# RNase H1/Viroplasmin Domain-Containing Protein: A Minibinder and Its Variants

The target is an RNase H1/viroplasmin domain-containing protein from Bacillota.

Target sequence: MAKKKIYAVRKGHKTGLFYTWDECKKAVHGYSGAEYKGFLTKEEAEAFLNIGAAKIITNKNSSRQQLV

Starting binder sequence: SDDDSDEYLDIPISPADARKVIDILPPETQDFMNTTFKTNPGISAATFIDTADDTLDDLIEKAPEKAKYLKAKKRRLRRAKRAIRRAARAAANQ

Predicted starting complex, target first:
Amino acid sequence: MAKKKIYAVRKGHKTGLFYTWDECKKAVHGYSGAEYKGFLTKEEAEAFLNIGAAKIITNKNSSRQQLV
Amino acid sequence: SDDDSDEYLDIPISPADARKVIDILPPETQDFMNTTFKTNPGISAATFIDTADDTLDDLIEKAPEKAKYLKAKKRRLRRAKRAIRRAARAAANQ
């Protein structure tokens, strides 16, 4: 069971994924124009940052069923 | 019966509504929430209310003995969210 949110910070003192509210707060507290949102899944949080899909696309070799 | 959707809440939160949200929260959290509003004057109602809700959830996790008190505040926050959404919906439908 994972009811804990994952926080995606798009604009802040630090950007990326944060797995506790305390870390997210530090990343956005006092930052002018902070953008952030909490999600129930890592996939959604990565989509908010637009990072997960881009990493999958870059792997091209003879074993194409393996995208990472 | 609860509608927790963020529909109509993607608009900037008014100072009056931000004050209502902040006043629900425990005093020790109000400096963070006030700073958040001051540094993000265009913050949406959805984001600001979610920030308040995340603050309460974190407090419940850290102090389970206060869960009854803090859950009462979460219920007040949900009522405030519904009132803010209802007013925004009414304005949009005029």
């Amino acid at each position: 069971m994972a009811k804990k949110k994952i926080y995606a910070v798009r604009k802040g003192h630090k950007t990326g994924l944060f797995y506790t509210w305390d870390e997210c707060k530090k990343a956005v507290h006092g930052y002018s124009g902070a953008e952030y949102k909490g999600f129930l899944t890592k996939e959604e949080a990565e989509a908010f940052l637009n990072i997960g899909a881009a990493k999958i696309i870059t792997n091209k070799n003879s074993s194409r069923q393996q995208l990472v | 019966s609860d509608d927790d959707s963020d529909e109509y809440l993607d608009i900037p939160i008014s100072p009056a509504d931000a004050r209502k949200v902040i006043d629900i929260l425990p005093p020790e959290t109000q400096d963070f929430m006030n700073t958040t509003f001051k540094t993000n004057p265009g913050i949406s109602a959805a984001t600001f209310i979610d920030t308040a809700d995340d603050t309460l959830d974190d407090l419940i996790e850290k102090a389970p003995e206060k869960a009854k008190y803090l859950k009462a505040k979460k219920r007040r926050l949900r009522r405030a969210k519904r009132a803010i959404r209802r007013a925004a919906r009414a304005a949009a439908n005029q």

Structures and binding effects alike are computed, the effects by scoring interfaces that a model generates; none of them is measured.

## 1. Asn40His

There is reason to expect that Asn40His makes binding to the target much weaker than in the starting design, which is the first running best and remains so. Asn40 lies in a binder loop, where its side chain hydrogen-bonds to the backbone of target Gly33 and Ala34 and rests against Gly33. His40 keeps only a slight touch on Ala34. The bulkier aromatic ring probably cannot stand in for the compact amide.

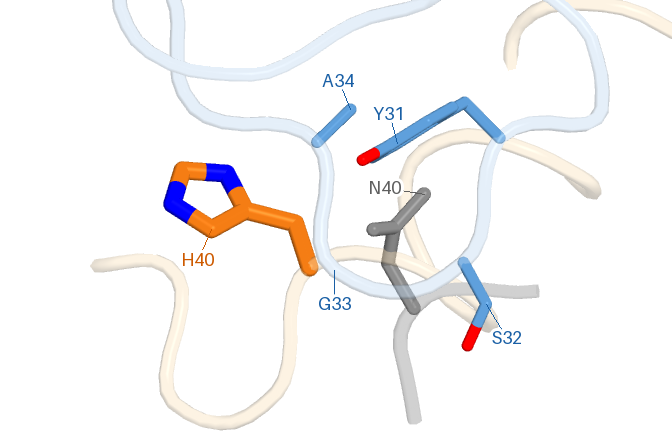
Close-up of Asn40His with target residues Tyr31, Ser32, Gly33 and Ala34; the old side chain is gray, the new one orange and the target blue. Each close-up shows one of several predicted models, with close polar atoms joined by dashes; the text counts only contacts that most of the models share.

## 2. Lys62Arg

If the binder takes on Lys62Arg, its engagement with the target will likely be impaired, by a plain margin, so Lys62 stays. This residue sits on binder helix 3 and forms a salt bridge with target Asp22. Arg62 carries the same positive charge but makes no lasting contact with the target. Charge alone is apparently not enough here; the larger head group seems to settle less well beside Asp22.

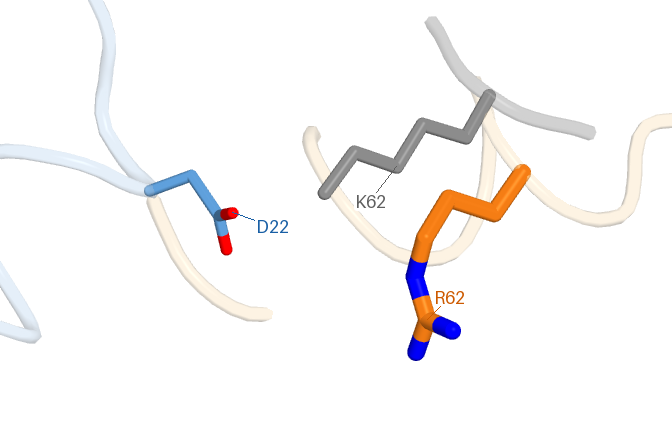
Close-up of Lys62Arg with target residue Asp22.

## 3. Asp58Glu

According to the structural model, Asp58Glu strongly decreases binding to the target, and the running best is unchanged. Asp58, on helix 3, lies against target Trp21 with its negative charge near that of Asp22. Glu58 keeps both features and adds a salt bridge with target Lys25, while binder Thr55 gains a hydrogen bond to Trp21. On paper the contacts are richer, so they do not explain the predicted loss.

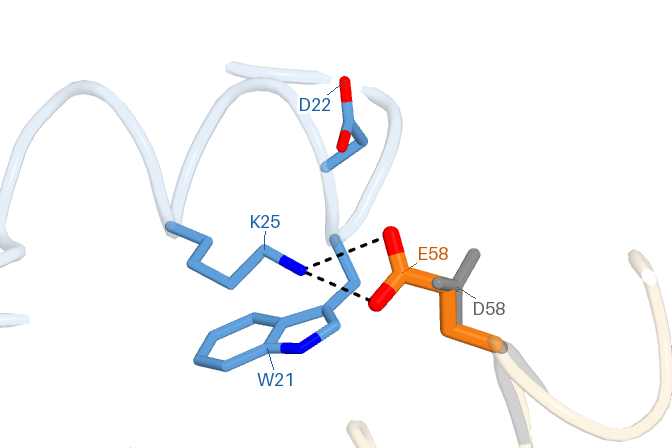
Close-up of Asp58Glu, the old binder laid onto the new pose, with target residues Trp21, Asp22 and Lys25.

## 4. Thr36Val with Asp54Tyr

Relative to the running best, the variant with Thr36Val and Asp54Tyr is predicted to bind better, by a plain margin; both substitutions carry forward. On helix 2, residue 36 only grazes target Tyr36 before and after. On helix 3, Asp54 forms a salt bridge with target Lys5 and rests against Tyr7 and Trp21. Tyr54 gives up that salt bridge but covers Lys5, Tyr7, Trp21, Tyr36 and Gly38, and its side chain hydrogen-bonds to the backbone of Gly38. A broad aromatic ring plausibly suits this largely aromatic patch, though the two substitutions are not tested apart.

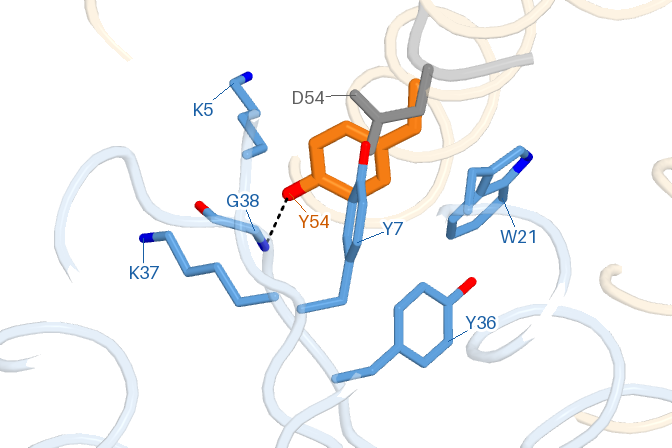
Close-up of Asp54Tyr with target residues Lys5, Tyr7, Trp21, Tyr36, Lys37 and Gly38.

## 5. Phe32Leu with Asp57Glu

Relative to the running best, the variant with Phe32Leu and Asp57Glu seems to disfavor complex formation with the target, and by a large margin; neither substitution is kept. Phe32, on helix 2, rests its bulk against target Trp21, Lys25 and His29, whereas Asp57, on helix 3, makes only marginal contact with Lys5. In the variant, neither position has a contact that can be trusted. Leucine's smaller, non-aromatic side chain may cover Trp21 and His29 less well, but the pair leaves the blame undivided.

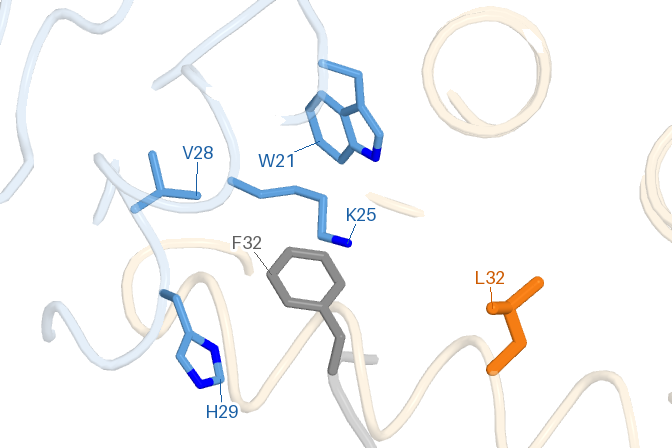
Close-up of Phe32Leu, the variant laid onto the earlier design's pose, with target residues Trp21, Lys25, Val28 and His29.

## 6. Asp58Ile

Binding to the target under Asp58Ile is predicted to be severely impaired, so Asp58 remains. The substitution exchanges a charged side chain for a greasy one beside target Trp21 and Asp22. That removes the like charge near Asp22, yet no relief shows in the prediction. The model does not place Ile58 reliably, so the contacts offer no firm explanation.

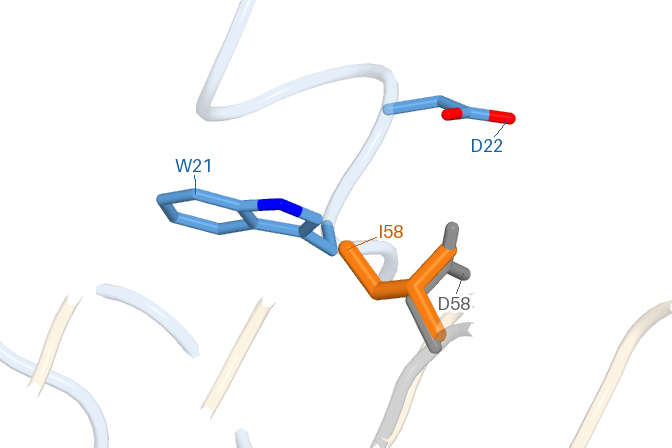
Close-up of Asp58Ile, the variant laid onto the earlier design's pose, with target residues Trp21 and Asp22.

## 7. Asp58Ser

There is reason to expect that Asp58Ser makes binding to the target much weaker, and the running best again stands. Serine is small, polar and uncharged, so it too takes away the negative charge near target Asp22, along with some of the bulk lying against Trp21. Its placement is likewise uncertain. Acidic, greasy and small polar replacements all fare badly in prediction at this position, and the visible contacts do not say why.

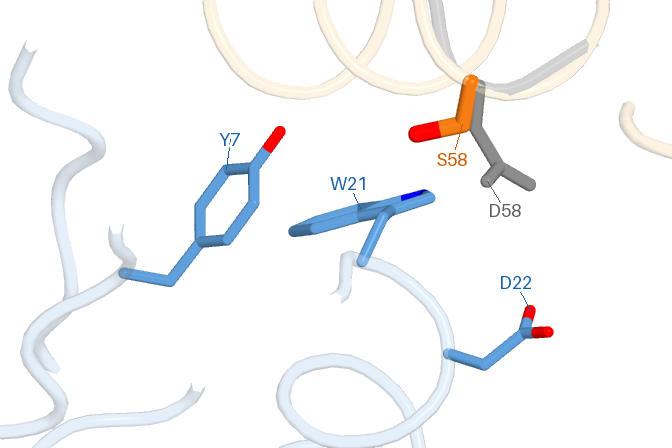
Close-up of Asp58Ser, the variant laid onto the earlier design's pose, with target residues Tyr7, Trp21 and Asp22.

## 8. Thr39Gln with Tyr54Leu

If the binder takes on Thr39Gln and Tyr54Leu, its engagement with the target will likely be heavily impaired; neither is retained. Thr39, on helix 2, rests on target Gly30, and its backbone hydrogen-bonds to Ser32 and to the backbone of Gly33. Gln39 stays on Gly30, with a side-chain hydrogen bond to that residue's backbone, but loses the other two. Leu54 still covers Lys5, Tyr7 and Trp21 but no longer reaches Tyr36 or Gly38, and binder Glu61 loses its salt bridge with Lys4. Leucine has no hydroxyl or ring to replace what tyrosine offers, although the two changes cannot be separated.

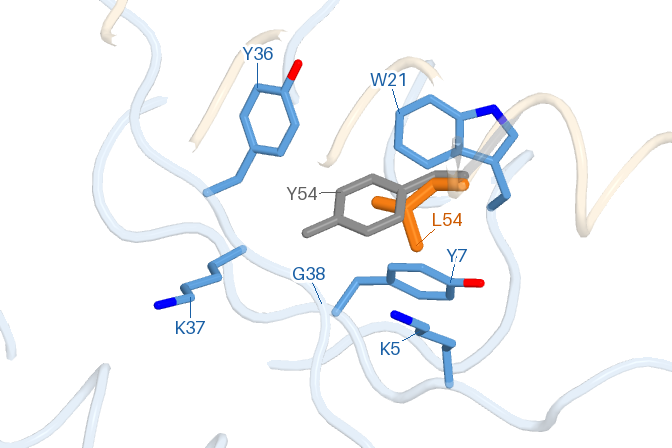
Close-up of Tyr54Leu with target residues Lys5, Tyr7, Trp21, Tyr36, Lys37 and Gly38.

## 9. Tyr54Asn

According to the structural model, Tyr54Asn greatly decreases binding to the target, and Tyr54 is kept. Asn54 hydrogen-bonds to target Lys5 and still meets Tyr7 and Trp21, but its contacts with Tyr36 and Gly38 disappear. Nearby, binder Asp50 gains a hydrogen bond to the backbone of Gly38 and Asp57 a salt bridge with Lys5, while Asn40 loses its bond to the backbone of Gly33. The new polar contacts apparently do not make up for the lost aromatic surface.

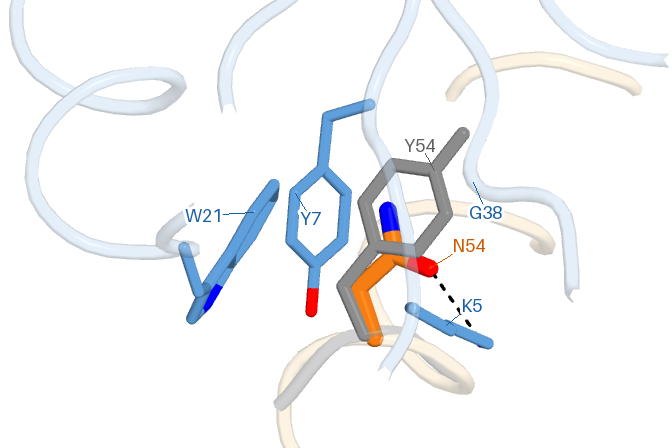
Close-up of Tyr54Asn, the old binder laid onto the new pose, with target residues Lys5, Tyr7, Trp21 and Gly38.

## 10. Asp53Asn with Tyr54Arg

Relative to the running best, the variant with Asp53Asn and Tyr54Arg is predicted to bind far worse, and both substitutions are dropped. Asp53, on helix 3, has only a faint contact with target Lys5, which Asn53 does not keep. Arg54 holds on to Tyr7 and Trp21 but brings a positive charge close to that of Lys5, and binder Glu61 loses its salt bridge with Lys4. Repulsion at Lys5 is a plausible contributor, but this pair alone cannot assign the loss.

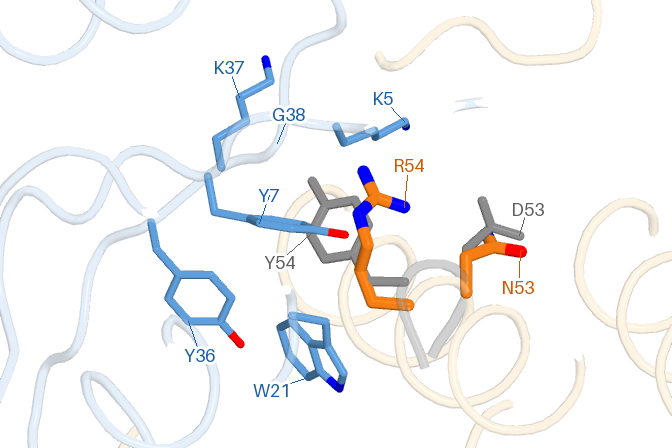
Close-up of Tyr54Arg and Asp53Asn with target residues Lys5, Tyr7, Trp21, Tyr36, Lys37 and Gly38.

## 11. Tyr54Arg

Relative to the running best, Tyr54Arg on its own seems to disfavor complex formation with the target, again by a large margin, so Tyr54 stays. Arg54 touches only target Tyr7 and Trp21. Two salt bridges elsewhere also vanish, binder Glu61 with Lys4 and binder Lys62 with Asp22. Arginine alone is thus enough for a large predicted loss, probably because it cannot supply tyrosine's aromatic coverage.

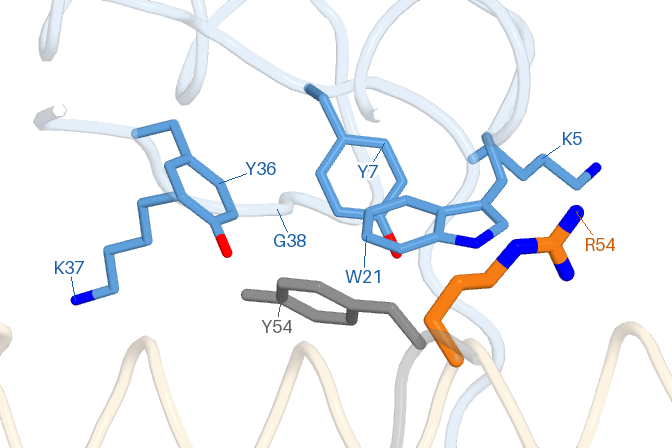
Close-up of Tyr54Arg with target residues Lys5, Tyr7, Trp21, Tyr36, Lys37 and Gly38.

## 12. Glu61Met with Lys62Arg

Binding to the target under Glu61Met and Lys62Arg is predicted to be severely impaired, and the running best is unchanged. Glu61, on helix 3, lies along target Lys4 and forms a salt bridge with it; Met61 merely brushes Ala2 and Lys4. Arg62 this time retains the salt bridge with Asp22. Uncharged methionine cannot pair with Lys4, which may account for part of the loss, but Lys62Arg already looks unfavorable by itself in the starting design.

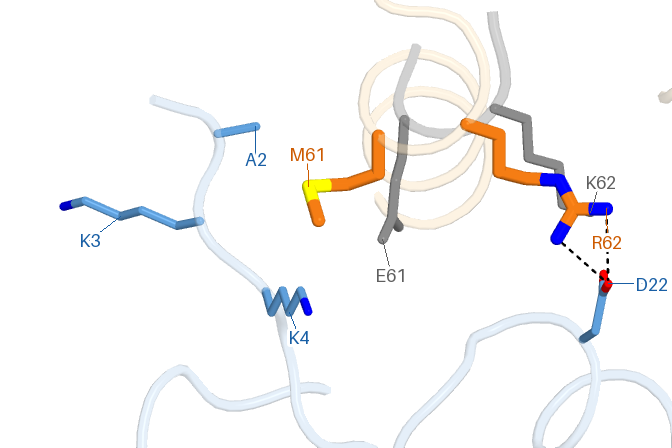
Close-up of Glu61Met and Lys62Arg with target residues Ala2, Lys3, Lys4 and Asp22.

## 13. Asn40Glu with Asp58Glu

There is reason to expect that Asn40Glu and Asp58Glu together make binding to the target much weaker; neither is carried forward. Glu40 gives up asparagine's hydrogen bonds to the backbone of target Gly33 and Ala34 for loose touches on Val28, Gly30, Tyr31 and Ala34. Glu58 again pairs with Lys25, while binder Lys62 loses its salt bridge with Asp22. Because Asp58Glu alone carries a large predicted penalty in the starting design, the share due to Glu40 stays open.

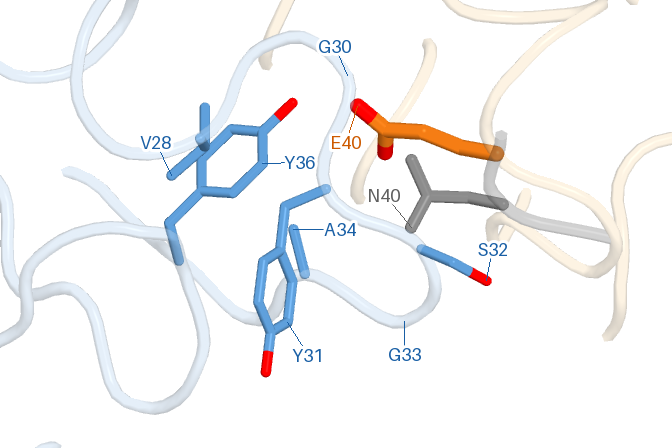
Close-up of Asn40Glu with target residues Val28, Gly30, Tyr31, Ser32, Gly33, Ala34 and Tyr36.

## 14. Asn40Asp with Tyr54Trp

If the binder takes on Asn40Asp and Tyr54Trp, its engagement with the target will likely be heavily impaired, and both original residues remain. Asp40 is close to asparagine in size but only skims target Gly33 and Ala34, without the hydrogen bonds. Trp54 keeps all of tyrosine's packing and adds Lys37, yet loses the hydrogen bond to the backbone of Gly38. Both positions lose hydrogen bonding, and the variant does not show which loss matters more.

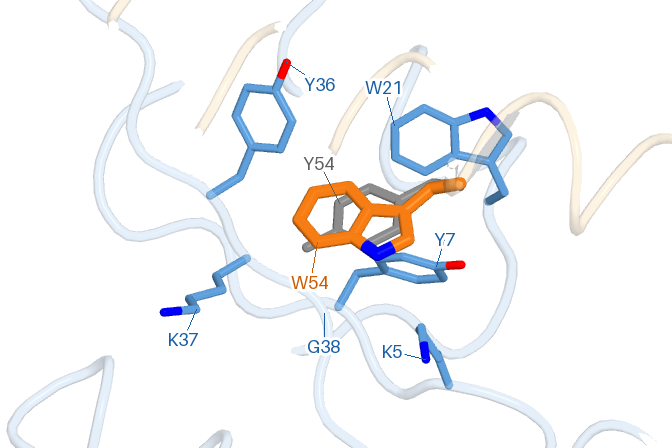
Close-up of Tyr54Trp with target residues Lys5, Tyr7, Trp21, Tyr36, Lys37 and Gly38.

## 15. Thr47Phe

According to the structural model, Thr47Phe strongly decreases binding to the target, so Thr47 is kept. This small residue on helix 3 has a light contact with target Tyr36. Phenylalanine might seem a natural partner for a tyrosine, but the model gives it no dependable position. It may simply be too large for the space there.

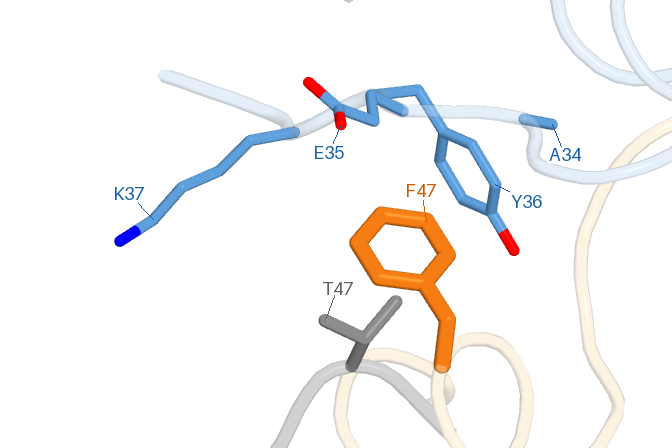
Close-up of Thr47Phe, the variant laid onto the earlier design's pose, with target residues Ala34, Glu35, Tyr36 and Lys37.

## 16. Tyr54Asn with Gln94Arg

Relative to the running best, the variant with Tyr54Asn and Gln94Arg is predicted to bind far worse, and neither substitution is adopted. Residue 94 ends the binder chain and has no lasting contact with the target as either glutamine or arginine. Asn54 behaves as it does alone: it hydrogen-bonds to target Lys5, meets Tyr7 and Trp21, and misses Tyr36 and Gly38. Binder Asp50 and Asp57 again gain polar contacts, with no visible rescue. The loss of aromatic surface at position 54 remains the likeliest reason.

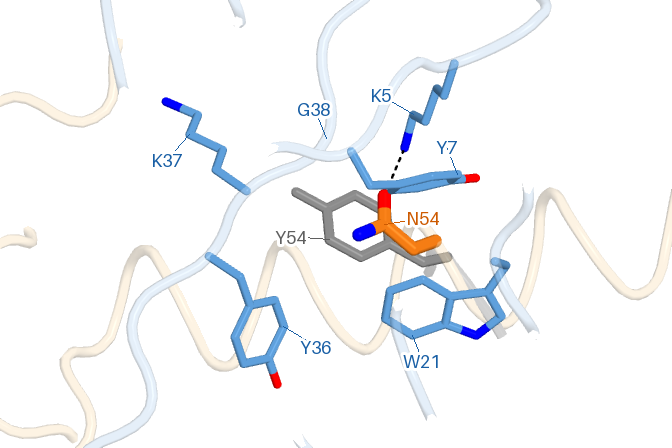
Close-up of Tyr54Asn with target residues Lys5, Tyr7, Trp21, Tyr36, Lys37 and Gly38.

## 17. Asn40Pro with Glu61Met

Relative to the running best, the variant with Asn40Pro and Glu61Met seems to disfavor complex formation with the target by a large margin, and it is set aside. Both new side chains lack lasting contacts, and the binder shifts on the target's surface. Proline's side chain cannot hydrogen-bond to the backbone of target Gly33 and Ala34, and methionine cannot form a salt bridge with Lys4. Either loss could contribute; the pair does not tell them apart.

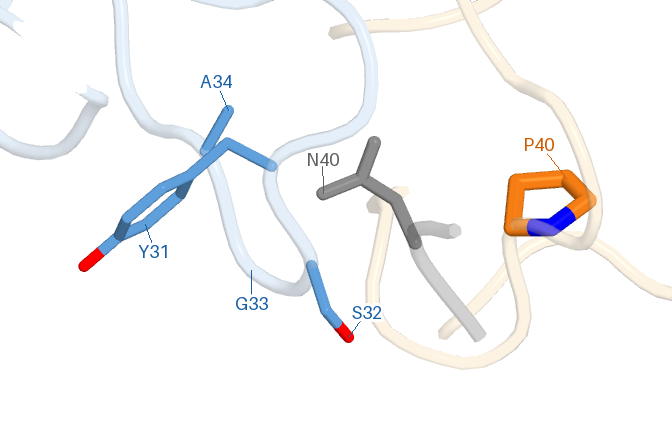
Close-up of Asn40Pro with target residues Tyr31, Ser32, Gly33 and Ala34.

## 18. Val36Leu

Binding to the target under Val36Leu is predicted to be improved, by a plain margin, and Leu36 joins the running best. Like valine, leucine on helix 2 only grazes target Tyr36. The visible change is elsewhere: the side chain of binder Asn40 gains a hydrogen bond to the backbone of Tyr31. The slightly larger greasy side chain may help position the binder, but its own contacts do not show how.

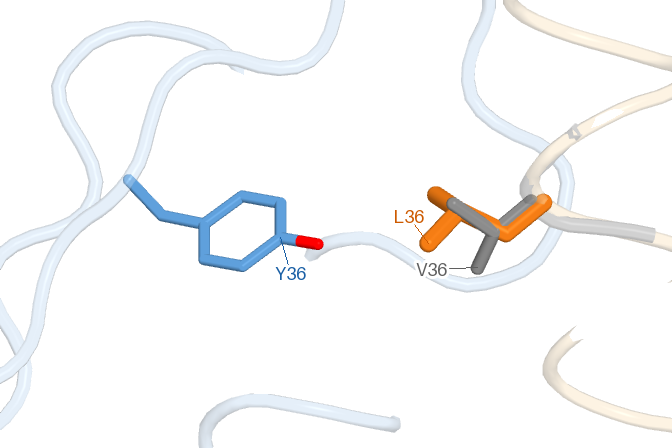
Close-up of Val36Leu with target residue Tyr36.

## The Final Design

The overall best design carries Thr36Leu and Asp54Tyr relative to the start. It is predicted to bind far better than the starting design, through an interface the model places with confidence.

Final binder sequence: SDDDSDEYLDIPISPADARKVIDILPPETQDFMNTLFKTNPGISAATFIDTADYTLDDLIEKAPEKAKYLKAKKRRLRRAKRAIRRAARAAANQ

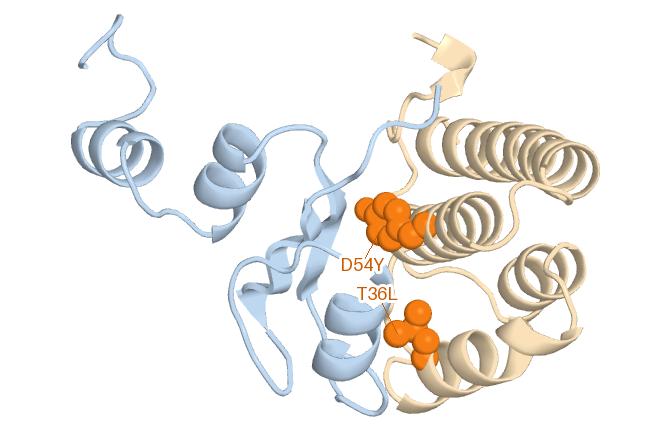
The whole final complex, with the target pale blue, the binder pale orange and the side chains that differ from the start shown as orange spheres.

## What This Target Wants from a Binder

The predictions favor a tyrosine at binder position 54, facing target Lys5, Tyr7, Trp21, Tyr36 and Gly38. Asparagine and arginine are each predicted to be much worse there alone; leucine and tryptophan look poor only in company, so their own cost is less certain. A ring that also hydrogen-bonds to the Gly38 backbone fits all these results.

Position 40 favors asparagine, whose side chain bonds to the backbone of the target's Tyr31 to Ala34 loop. Histidine looks poor alone, while glutamate, aspartate and proline look poor in pairs. Beside that loop, Thr39 is best left alone, though glutamine is tried there only alongside another change.

At the charged edge, Lys62 is predicted to suit target Asp22 better than arginine does. Glu61 complements Lys4, and replacing it with methionine looks unwise, with the caution that this is never tested singly. Asp58 should stay: glutamate, isoleucine and serine are each predicted to be much worse, for reasons the contacts leave unclear.

Among the less polar positions, Phe32 appears to suit Trp21, Lys25 and His29, though leucine is tested only in a pair. Position 47 favors small threonine over phenylalanine. Position 36 favors leucine over valine, a reminder that a residue with little direct contact can still matter. Overall, the predictions favor keeping the polar anchors intact, filling the aromatic patch with tyrosine, and avoiding the assumption that a similar charge, an added salt bridge or a larger ring will serve as well.